# Shaping a minibinder against a nucleotidyltransferase

Target sequence: MSLPVALLAGGLATRLLPVTEEIPKSLVKVAGEFFINHQLRYLRKQGIREVVLCVGHLGEQIEAIVRDGSAYDLQIRYSWDGPRLLGTGGALRQALALLGDAFFILYGDSYLPIDFNAVERSFHESGKPALMTVFKNENQGDISNVLFTDNKIIEYNKQNPSSNMQYIDYGLSILSASLLEHFPKGEPFDLAELFHDLSLRGELYGYEVFERFYEIGSPAGLKEAINKLQAQ

Starting binder sequence: DEEENEELLEKIEYFLLVYAGDDDKKEELKKVDWEELLEKLNMDSIDELEDFLEDDKEIFENTEDVYDELMELIKEYKERN

Predicted starting complex, target first:
């Protein structure tokens, strides 16, 4: 049984013009379909069975489309941030009771066409409580935030990256639930803070990926995602 | 300033890309409250918005049909006001 996926879709909203209705990024259409349809079908193709959707702002719109996940041959459950934005770490802490002992973390605006089973096997073989996929940055406008040397993460630092970093957080991670148990529910924090601390302690396994990631947060990223998903 | 203008152009490009891929969203374009939009963009007139969009028209080349529709709606607004 593959690990469950926590899909972080809270706080991911866009307003196309300041006077138009706000929509979740998960419901932007890419190649004629809601972006979240592409993500969920790919997860099922990778053998994923269980998804926990972490939602907040406009989450009811996502639920109206996705429902219980039966259209995707998935079991989908919902974790609601509540009236306050919790950040990525806070959203996972809120969902923790639904996620089991370990889980994948995927962001709601990213399409990651890689082998999830290979990543999971590497997590288990590493003996480490956390894994981050990393991608070598060709410096086309992305900011490198991972120092990855000799197949090891030496440091991940989103807030204060250094000039000798040549890799980026690809966007798929695995986390042991025990690492979140000591955080209080309902308090906001950014997952990047936890990964930074783990990297400095040598507890964050680095898995190098050579496949491009696709994200829909910018015009350039959206154009690339359209091209990728149309060609299928 | 130039950085703020670049951010606005990027947001508009994103908007046009989303609208080009979604026929239901194209109908929403016809319902825009132009006076409210200008206020939120800190623009004094529809002419200012029109000039802003035309000055960097090449950014929108991948969404030319939606761009043209937007510019036609602006023209129609000017004729009524």
């Amino acid at each position: 049984m593959s690990l469950p996926v926590a899909l972080l879709a809270g706080g991911l909203a866009t307003r196309l013009l300041p006077v138009t209705e706000e929509i979740p990024k998960s419901l932007v259409k890419v190649a004629g379909e809601f972006f979240i349809n592409h993500q969920l079908r790919y997860l099922r193709k990778q053998g994923i069975r269980e998804v926990v959707l972490c939602v907040g702002h406009l989450g009811e719109q996502i639920e109206a489309i996705v429902r219980d996940g039966s259209a995707y041959d998935l079991q989908i459950r919902y974790s609601w941030d509540g009236p306050r934005l919790l950040g990525t770490g806070g959203a996972l802490r809120q969902a923790l009771a639904l996620l089991g002992d370990a889980f994948f973390i995927l962001y709601g605006d990213s399409y990651l066409p890689i082998d999830f089973n290979a990543v999971e096997r590497s997590f288990h073989e590493s003996g480490k409580p956390a894994l981050m996929t990393v991608f070598k940055n060709e410096n086309q406008g992305d900011i490198s935030n991972v120092l990855f040397t000799d197949n090891k993460i030496i440091e991940y630092n989103k807030q204060n990256p250094s000039s000798n970093m040549q890799y980026i957080d690809y966007g798929l991670s695995i986390l042991s639930a025990s690492l979140l148990e000591h955080f209080p529910k309902g308090e906001p924090f950014d997952l990047a803070e936890l990964f930074h601390d783990l990297s400095l302690r040598g507890e964050l396994y680095g898995y190098e990926v050579f496949e491009r990631f696709y994200e829909i947060g910018s015009p350039a990223g959206l154009k690339e995602a359209i091209n990728k998903l149309q060609a299928q | 300033d130039e950085e703020e203008n670049e951010e606005l152009l990027e947001k508009i490009e994103y908007f046009l890309l989303v609208y080009a891929g979604d026929d239901d969203k194209k109908e929403e374009l016809k319902k825009v409250d132009w006076e409210e939009l200008l206020e939120k963009l800190n623009m004094d007139s529809i002419d200012e918005l029109e000039d802003f969009l035309e000055d960097d028209k090449e950014i929108f080349e991948n969404t030319e049909d939606v761009y043209d529709e937007l510019m036609e709606l602006i023209k129609e607004y000017k004729e009524r006001n």

The site on this nucleotidyltransferase spans loop residues Thr14 to Thr20, Ile23, Lys25, Val28, Lys29 and Ile216 to Ser218, plus helical Pro219, Leu222 and Lys223. The 81-residue binder meets it mainly through its first helix, with additions from the following loop and the next two helices.

All structures and binding outcomes here are computed, not measured. Each variant is built from and compared with the reference, the best design so far.

## 1. F15I

Problem: Which way does F15I move predicted binding?

Solution: Sharply downward. Binder Phe15, in the first helix, rests against target Leu16 and Leu17. With isoleucine, the complex cannot be modelled reliably. The smaller, branched side chain may cover these leucines less well in this arrangement.

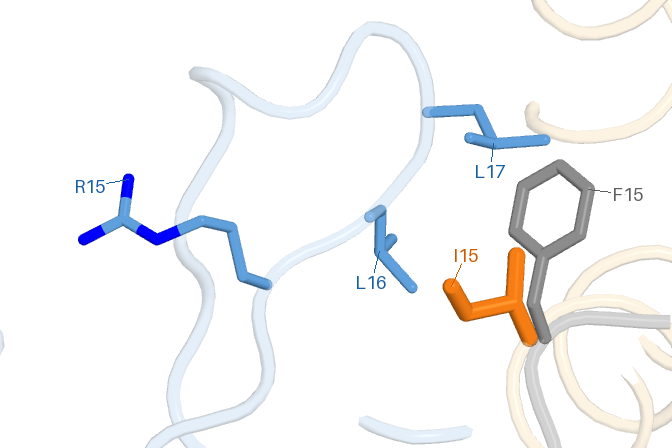
F15I near target Arg15, Leu16 and Leu17, with the old side chain gray, the new one orange and target residues blue. These views use one predicted model apiece and draw its polar contacts as dashes; the text goes by what most predictions agree on, which may be fewer bonds.

## 2. E10R, K11E, L17Y

Problem: How is predicted binding affected by E10R, K11E and L17Y?

Solution: Very negatively, and the binder's placement becomes uncertain. In the reference, binder Glu10 meets target Pro219, Lys11 has no stable contact, and Leu17 nestles against target Pro219, Leu222 and Lys223. Tyrosine may be too bulky there, but two charge reversals confound that reading.

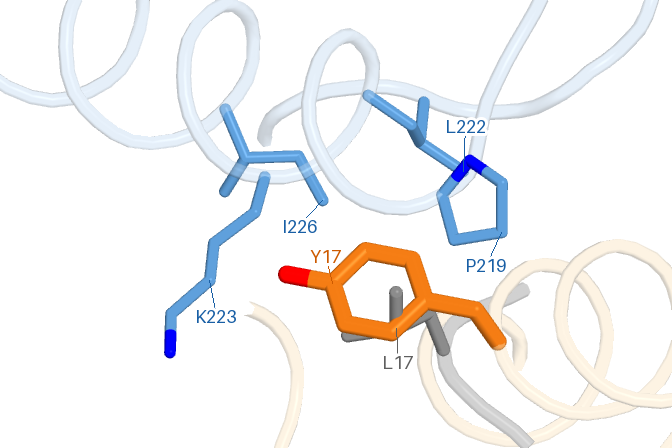
L17Y near target Pro219, Leu222, Lys223 and Ile226.

## 3. E13Q, F15M, L17I

Problem: Do E13Q, F15M and L17I strengthen predicted binding?

Solution: No, it gets much weaker, with no dependable docking. Glutamine cannot keep binder Glu13's salt bridge to target Lys223. The other substitutions stay hydrophobic but reshape the contacts with target Leu16, Leu17 and the Pro219 helix. Any of these could matter.

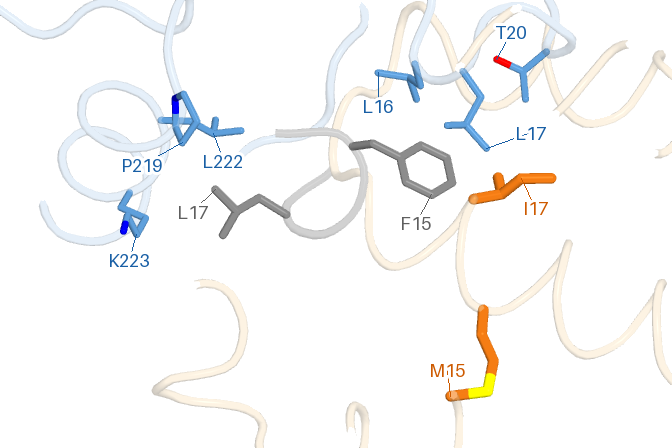
L17I and F15M, overlaid on the reference pose, near target Leu16, Leu17, Pro219, Leu222 and Lys223.

## 4. D22G, D33E, L37M

Problem: Do D22G, D33E and L37M make a weaker predicted binder?

Solution: Yes, far weaker, and its position is unresolved. Glycine removes the salt bridge from binder loop residue Asp22 to target Lys29. Binder Asp33 only grazes target Val19, while Leu37, in the third helix, covers target Leu17, Pro18 and Val19. Lost charge and altered hydrophobic fit are both plausible causes.

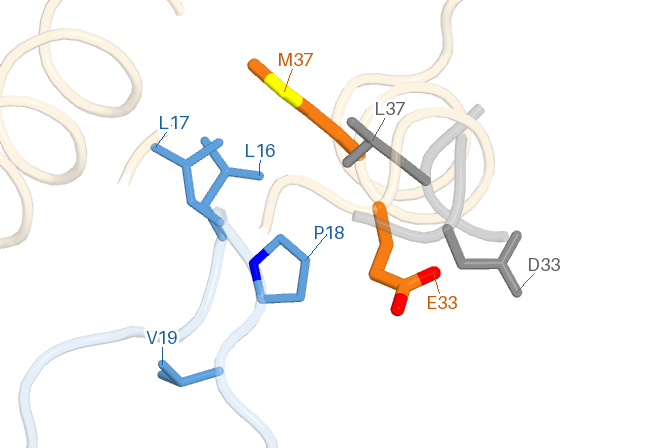
L37M and D33E near target Leu16, Leu17, Pro18 and Val19.

## 5. L29I

Problem: Does L29I enhance predicted affinity over the reference?

Solution: No, it is greatly diminished, and no trustworthy complex emerges. Binder Leu29, in the second helix, has no consistent contact with the target, so contacts do not explain the result.

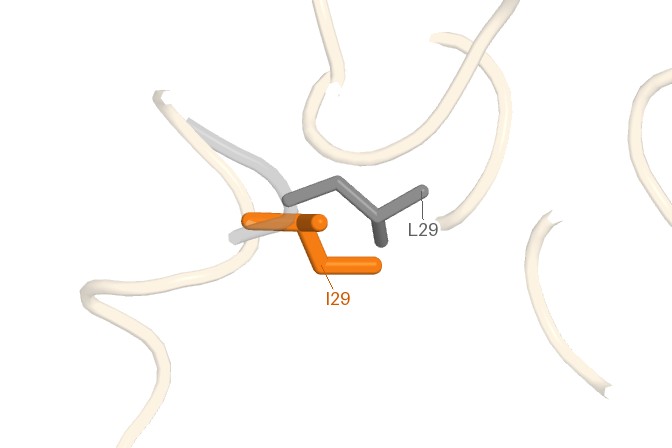
L29I overlaid on the reference pose, with no target residue near enough to draw.

## 6. E13S, V18A, E36Q

Problem: Evaluate E13S, V18A and E36Q: better, worse or equivalent?

Solution: A much worse predicted binder, without a clear binding mode. Serine gives up the salt bridge to target Lys223, alanine trims binder Val18 where it meets target Leu16 and Val28, and glutamine neutralizes binder Glu36 beside target Val19. Their effects cannot be separated.

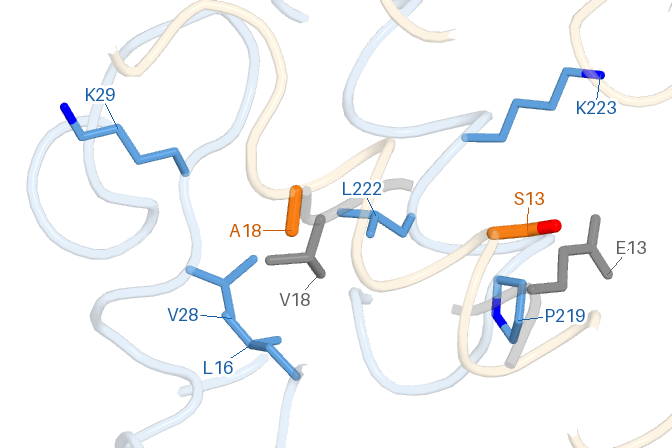
V18A and E13S near target Leu16, Val28, Pro219 and Lys223.

## 7. E13Y, L17V, D22S

Problem: In which direction do E13Y, L17V and D22S shift predicted binding?

Solution: Steeply downward, leaving the docking in doubt. The binder loses the acids that pair with target Lys223 and Lys29, and valine has less reach than leucine toward target Pro219 and Leu222. Both charge pairing and packing probably suffer.

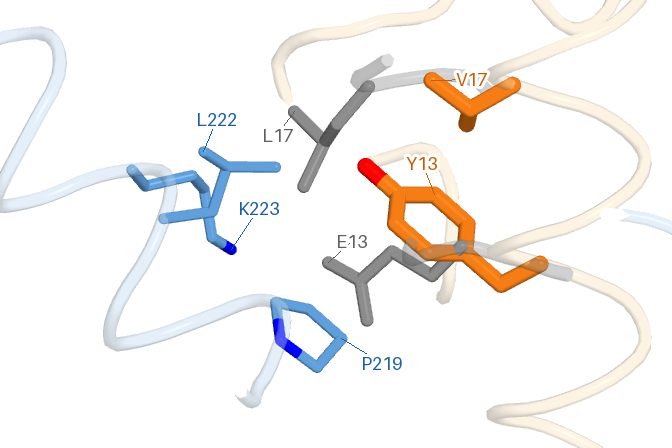
E13Y and L17V, overlaid on the reference pose, near target Pro219, Leu222 and Lys223.

## 8. G21F

Problem: How does G21F affect predicted binding?

Solution: Very negatively, with no convincing placement. Binder Gly21 ends the first helix and just brushes target Lys29. A large ring may crowd the interface or disturb the turn that follows.

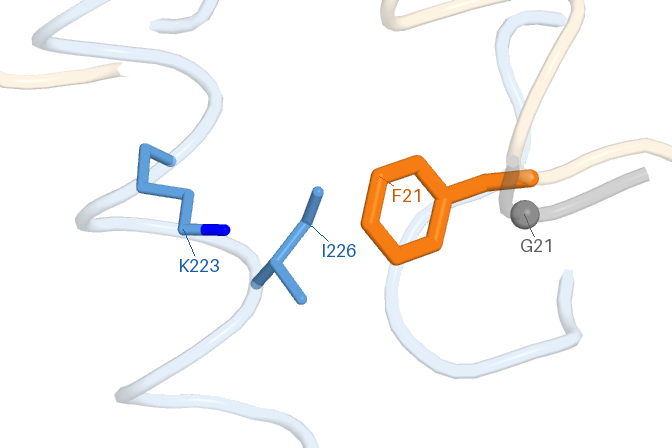
G21F near target Lys223 and Ile226.

## 9. E10F, Y14W, K40R

Problem: Do E10F, Y14W and K40R strengthen predicted binding?

Solution: No, it weakens greatly, and the modelled complex is unreliable. Binder Tyr14 sits among target Leu16, Ile216, Ser218, Pro219 and Leu222, hydrogen bonding to the Ile216 backbone. Tryptophan is larger and lacks the hydroxyl, making it a suspect. However, binder Glu10 beside target Pro219 and Lys40 beside target Pro18 change too.

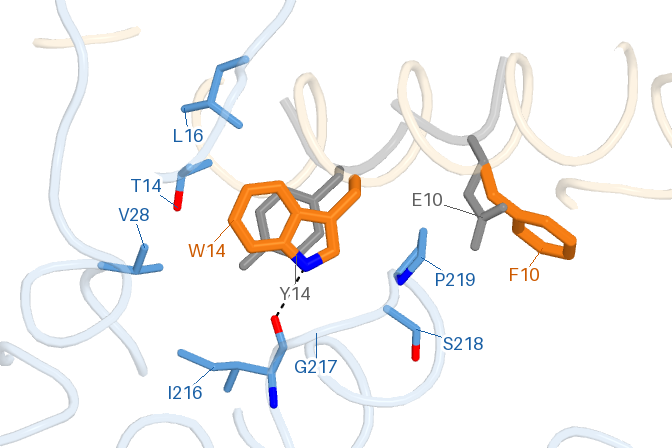
Y14W and E10F near target Leu16, Ile216, Ser218 and Pro219.

## 10. V18A, K25L, L37I

Problem: Do V18A, K25L and L37I make a weaker predicted binder?

Solution: Yes, by a wide margin, and its orientation is unsettled. Alanine offers less surface to target Leu16 and Val28. Binder Lys25, which lies against target Ile23, loses its charge, and isoleucine reshapes the contact with target Leu17, Pro18 and Val19. V18A recurs from variant 6, but is not isolated in either.

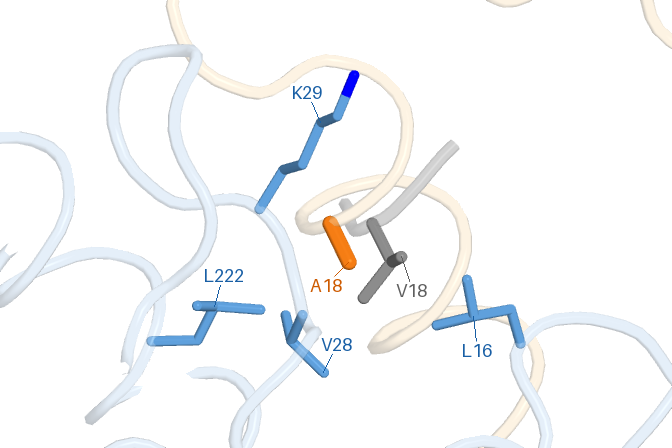
V18A near target Leu16, Val28, Lys29 and Leu222.

## 11. K11R, F15L, D22L

Problem: Do K11R, F15L and D22L enhance predicted affinity?

Solution: No, it is heavily diminished, with no credible docking. Binder Lys11 has no regular target partner. The likelier causes are losing the ring against target Leu16 and Leu17, and losing the acid that pairs with target Lys29.

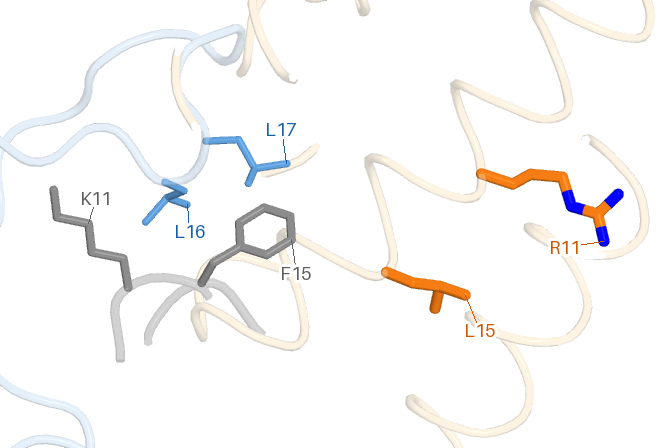
F15L and K11R, overlaid on the reference pose, near target Leu16 and Leu17.

## 12. L17H

Problem: Is the L17H variant better, worse or equivalent?

Solution: A far worse predicted binder, which cannot be placed with assurance. This substitution isolates binder Leu17. A polar ring probably suits the nonpolar surface of target Pro219, Leu222 and the Lys223 stem poorly. Earlier variants with tyrosine, isoleucine and valine hint that shape matters too.

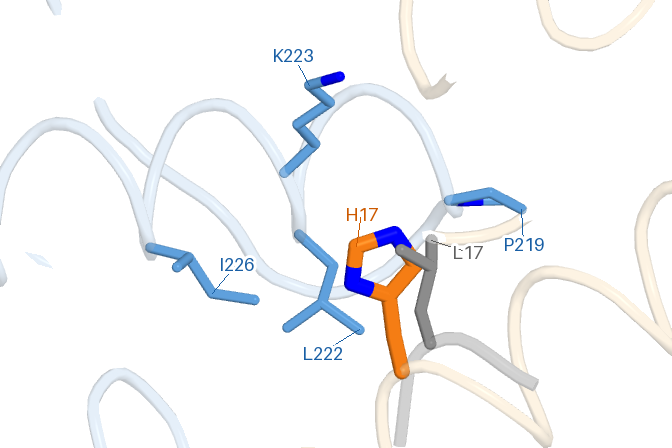
L17H near target Pro219, Leu222, Lys223 and Ile226.

## 13. F15I, K25L, L41F

Problem: Which way do F15I, K25L and L41F move predicted binding?

Solution: Upward, and this variant becomes the reference. The binder shifts on the target. Ile15 only skims target Arg15, Leu25 gives up Lys25's contact with target Ile23, and Phe41 lacks Leu41's faint touch on target Pro18. Binder Tyr14 leaves target Leu16, and binder Lys40 leaves target Pro18.

Binder Glu28 also moves away from target Glu21, which may relieve repulsion, but the contacts otherwise explain little. F15I alone is strongly unfavorable in variant 1, so its effect appears to depend on its companions.

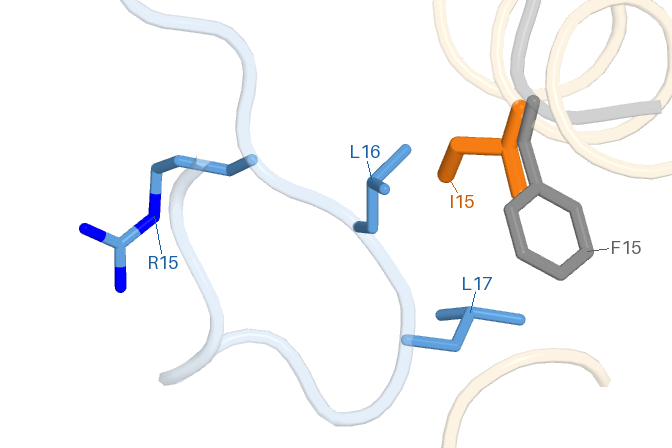
F15I near target Arg15, Leu16 and Leu17.

## 14. E64K

Problem: How is predicted binding affected by E64K?

Solution: Positively, so Lys64 joins the reference. Neither side chain at this position in the binder's fifth helix makes lasting target contact. Reducing the binder's considerable negative charge might help indirectly, but contacts do not account for the gain.

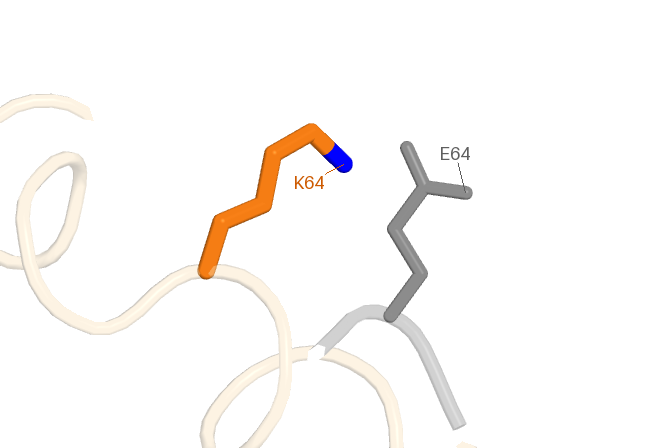
E64K, with the old binder overlaid on the new pose and no target residue near enough to draw.

## 15. E10S, L29I, K31M

Problem: Do E10S, L29I and K31M strengthen predicted binding?

Solution: Yes, and all three carry forward. Ser10 touches target Pro219 more lightly than glutamate does. Ile29 keeps a faint contact with target Leu17 but drops that with Leu16, and Met31 grazes target Val19 where lysine grazes Leu17.

The gain may arise elsewhere: binder Val18 now meets target Leu16, and binder Tyr19 and Glu28 hydrogen bond to target Thr20. Meanwhile, binder Val32 and Lys40 release target Leu17 and Val19, respectively. No single substitution earns the credit, and L29I alone is unfavorable in the starting design.

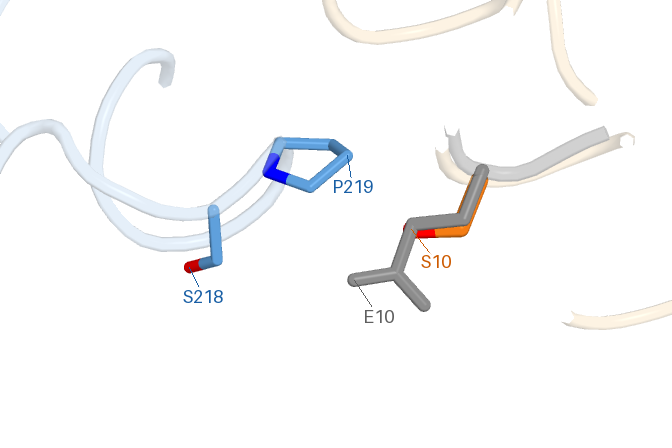
E10S near target Ser218 and Pro219.

## 16. E13M, I15F, W34Y

Problem: Do E13M, I15F and W34Y make a weaker predicted binder?

Solution: Yes, much weaker, with the docking uncertain again. Methionine removes the salt bridge to target Lys223. Binder Ile15 by now lies against target Leu16 and Leu17, where the original ring may no longer fit. Binder Trp34 has no persistent target contact. The reference stands.

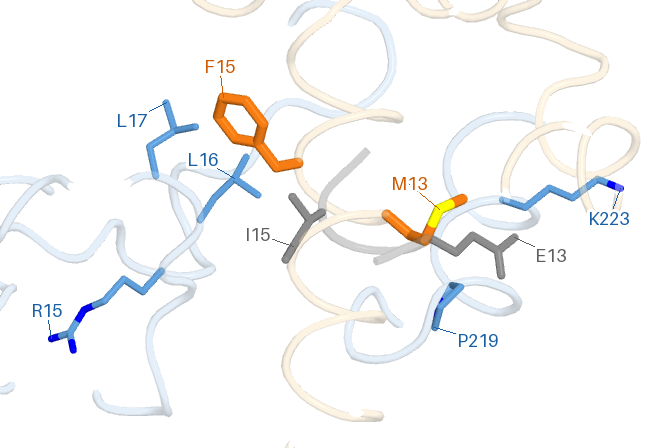
I15F and E13M near target Arg15, Leu16, Leu17, Pro219 and Lys223.

## What this target wants

The best design is variant 15, carrying E10S, F15I, K25L, L29I, K31M, L41F and E64K. Its interface is confidently modelled, and its predicted binding is far better than the starting design's.

Final binder sequence: DEEENEELLSKIEYILLVYAGDDDLKEEIKMVDWEELLEKFNMDSIDELEDFLEDDKEIFENTKDVYDELMELIKEYKERN

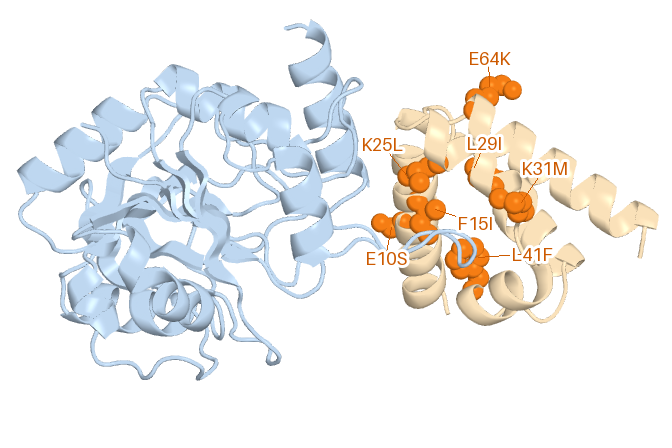
The final complex, with the target pale blue, the binder pale orange and side chains that differ from the start as orange spheres.

The predictions favor a hydrophobic face on the binder's first helix. Tyr14 fits the target's Ile216 to Leu222 region and hydrogen bonds to its backbone, Leu17 meets target Pro219 and Leu222, and Val18 meets target Leu16 and Val28. Binder Ile15, Tyr19 and Phe41 gather around target Leu17, while Glu36 and Lys40 lie against target Pro18.

Polar partners border this face. Binder Glu13 and Asp22 pair with target Lys223 and Lys29, binder Tyr19 and Glu28 hydrogen bond to target Thr20, and Tyr19 also bonds to the target Leu17 backbone. Every variant removing either lysine-pairing acid fares much worse, though always alongside other substitutions.

The predictions most directly disfavor histidine at binder position 17 and phenylalanine at 21, and suggest caution about shrinking Val18 or enlarging Tyr14. They favor lysine at 64, away from the interface. Isoleucine at 15 or 29 is disfavored alone in the starting design, yet both belong to the best one, so these positions need judging together with the rest of the binder.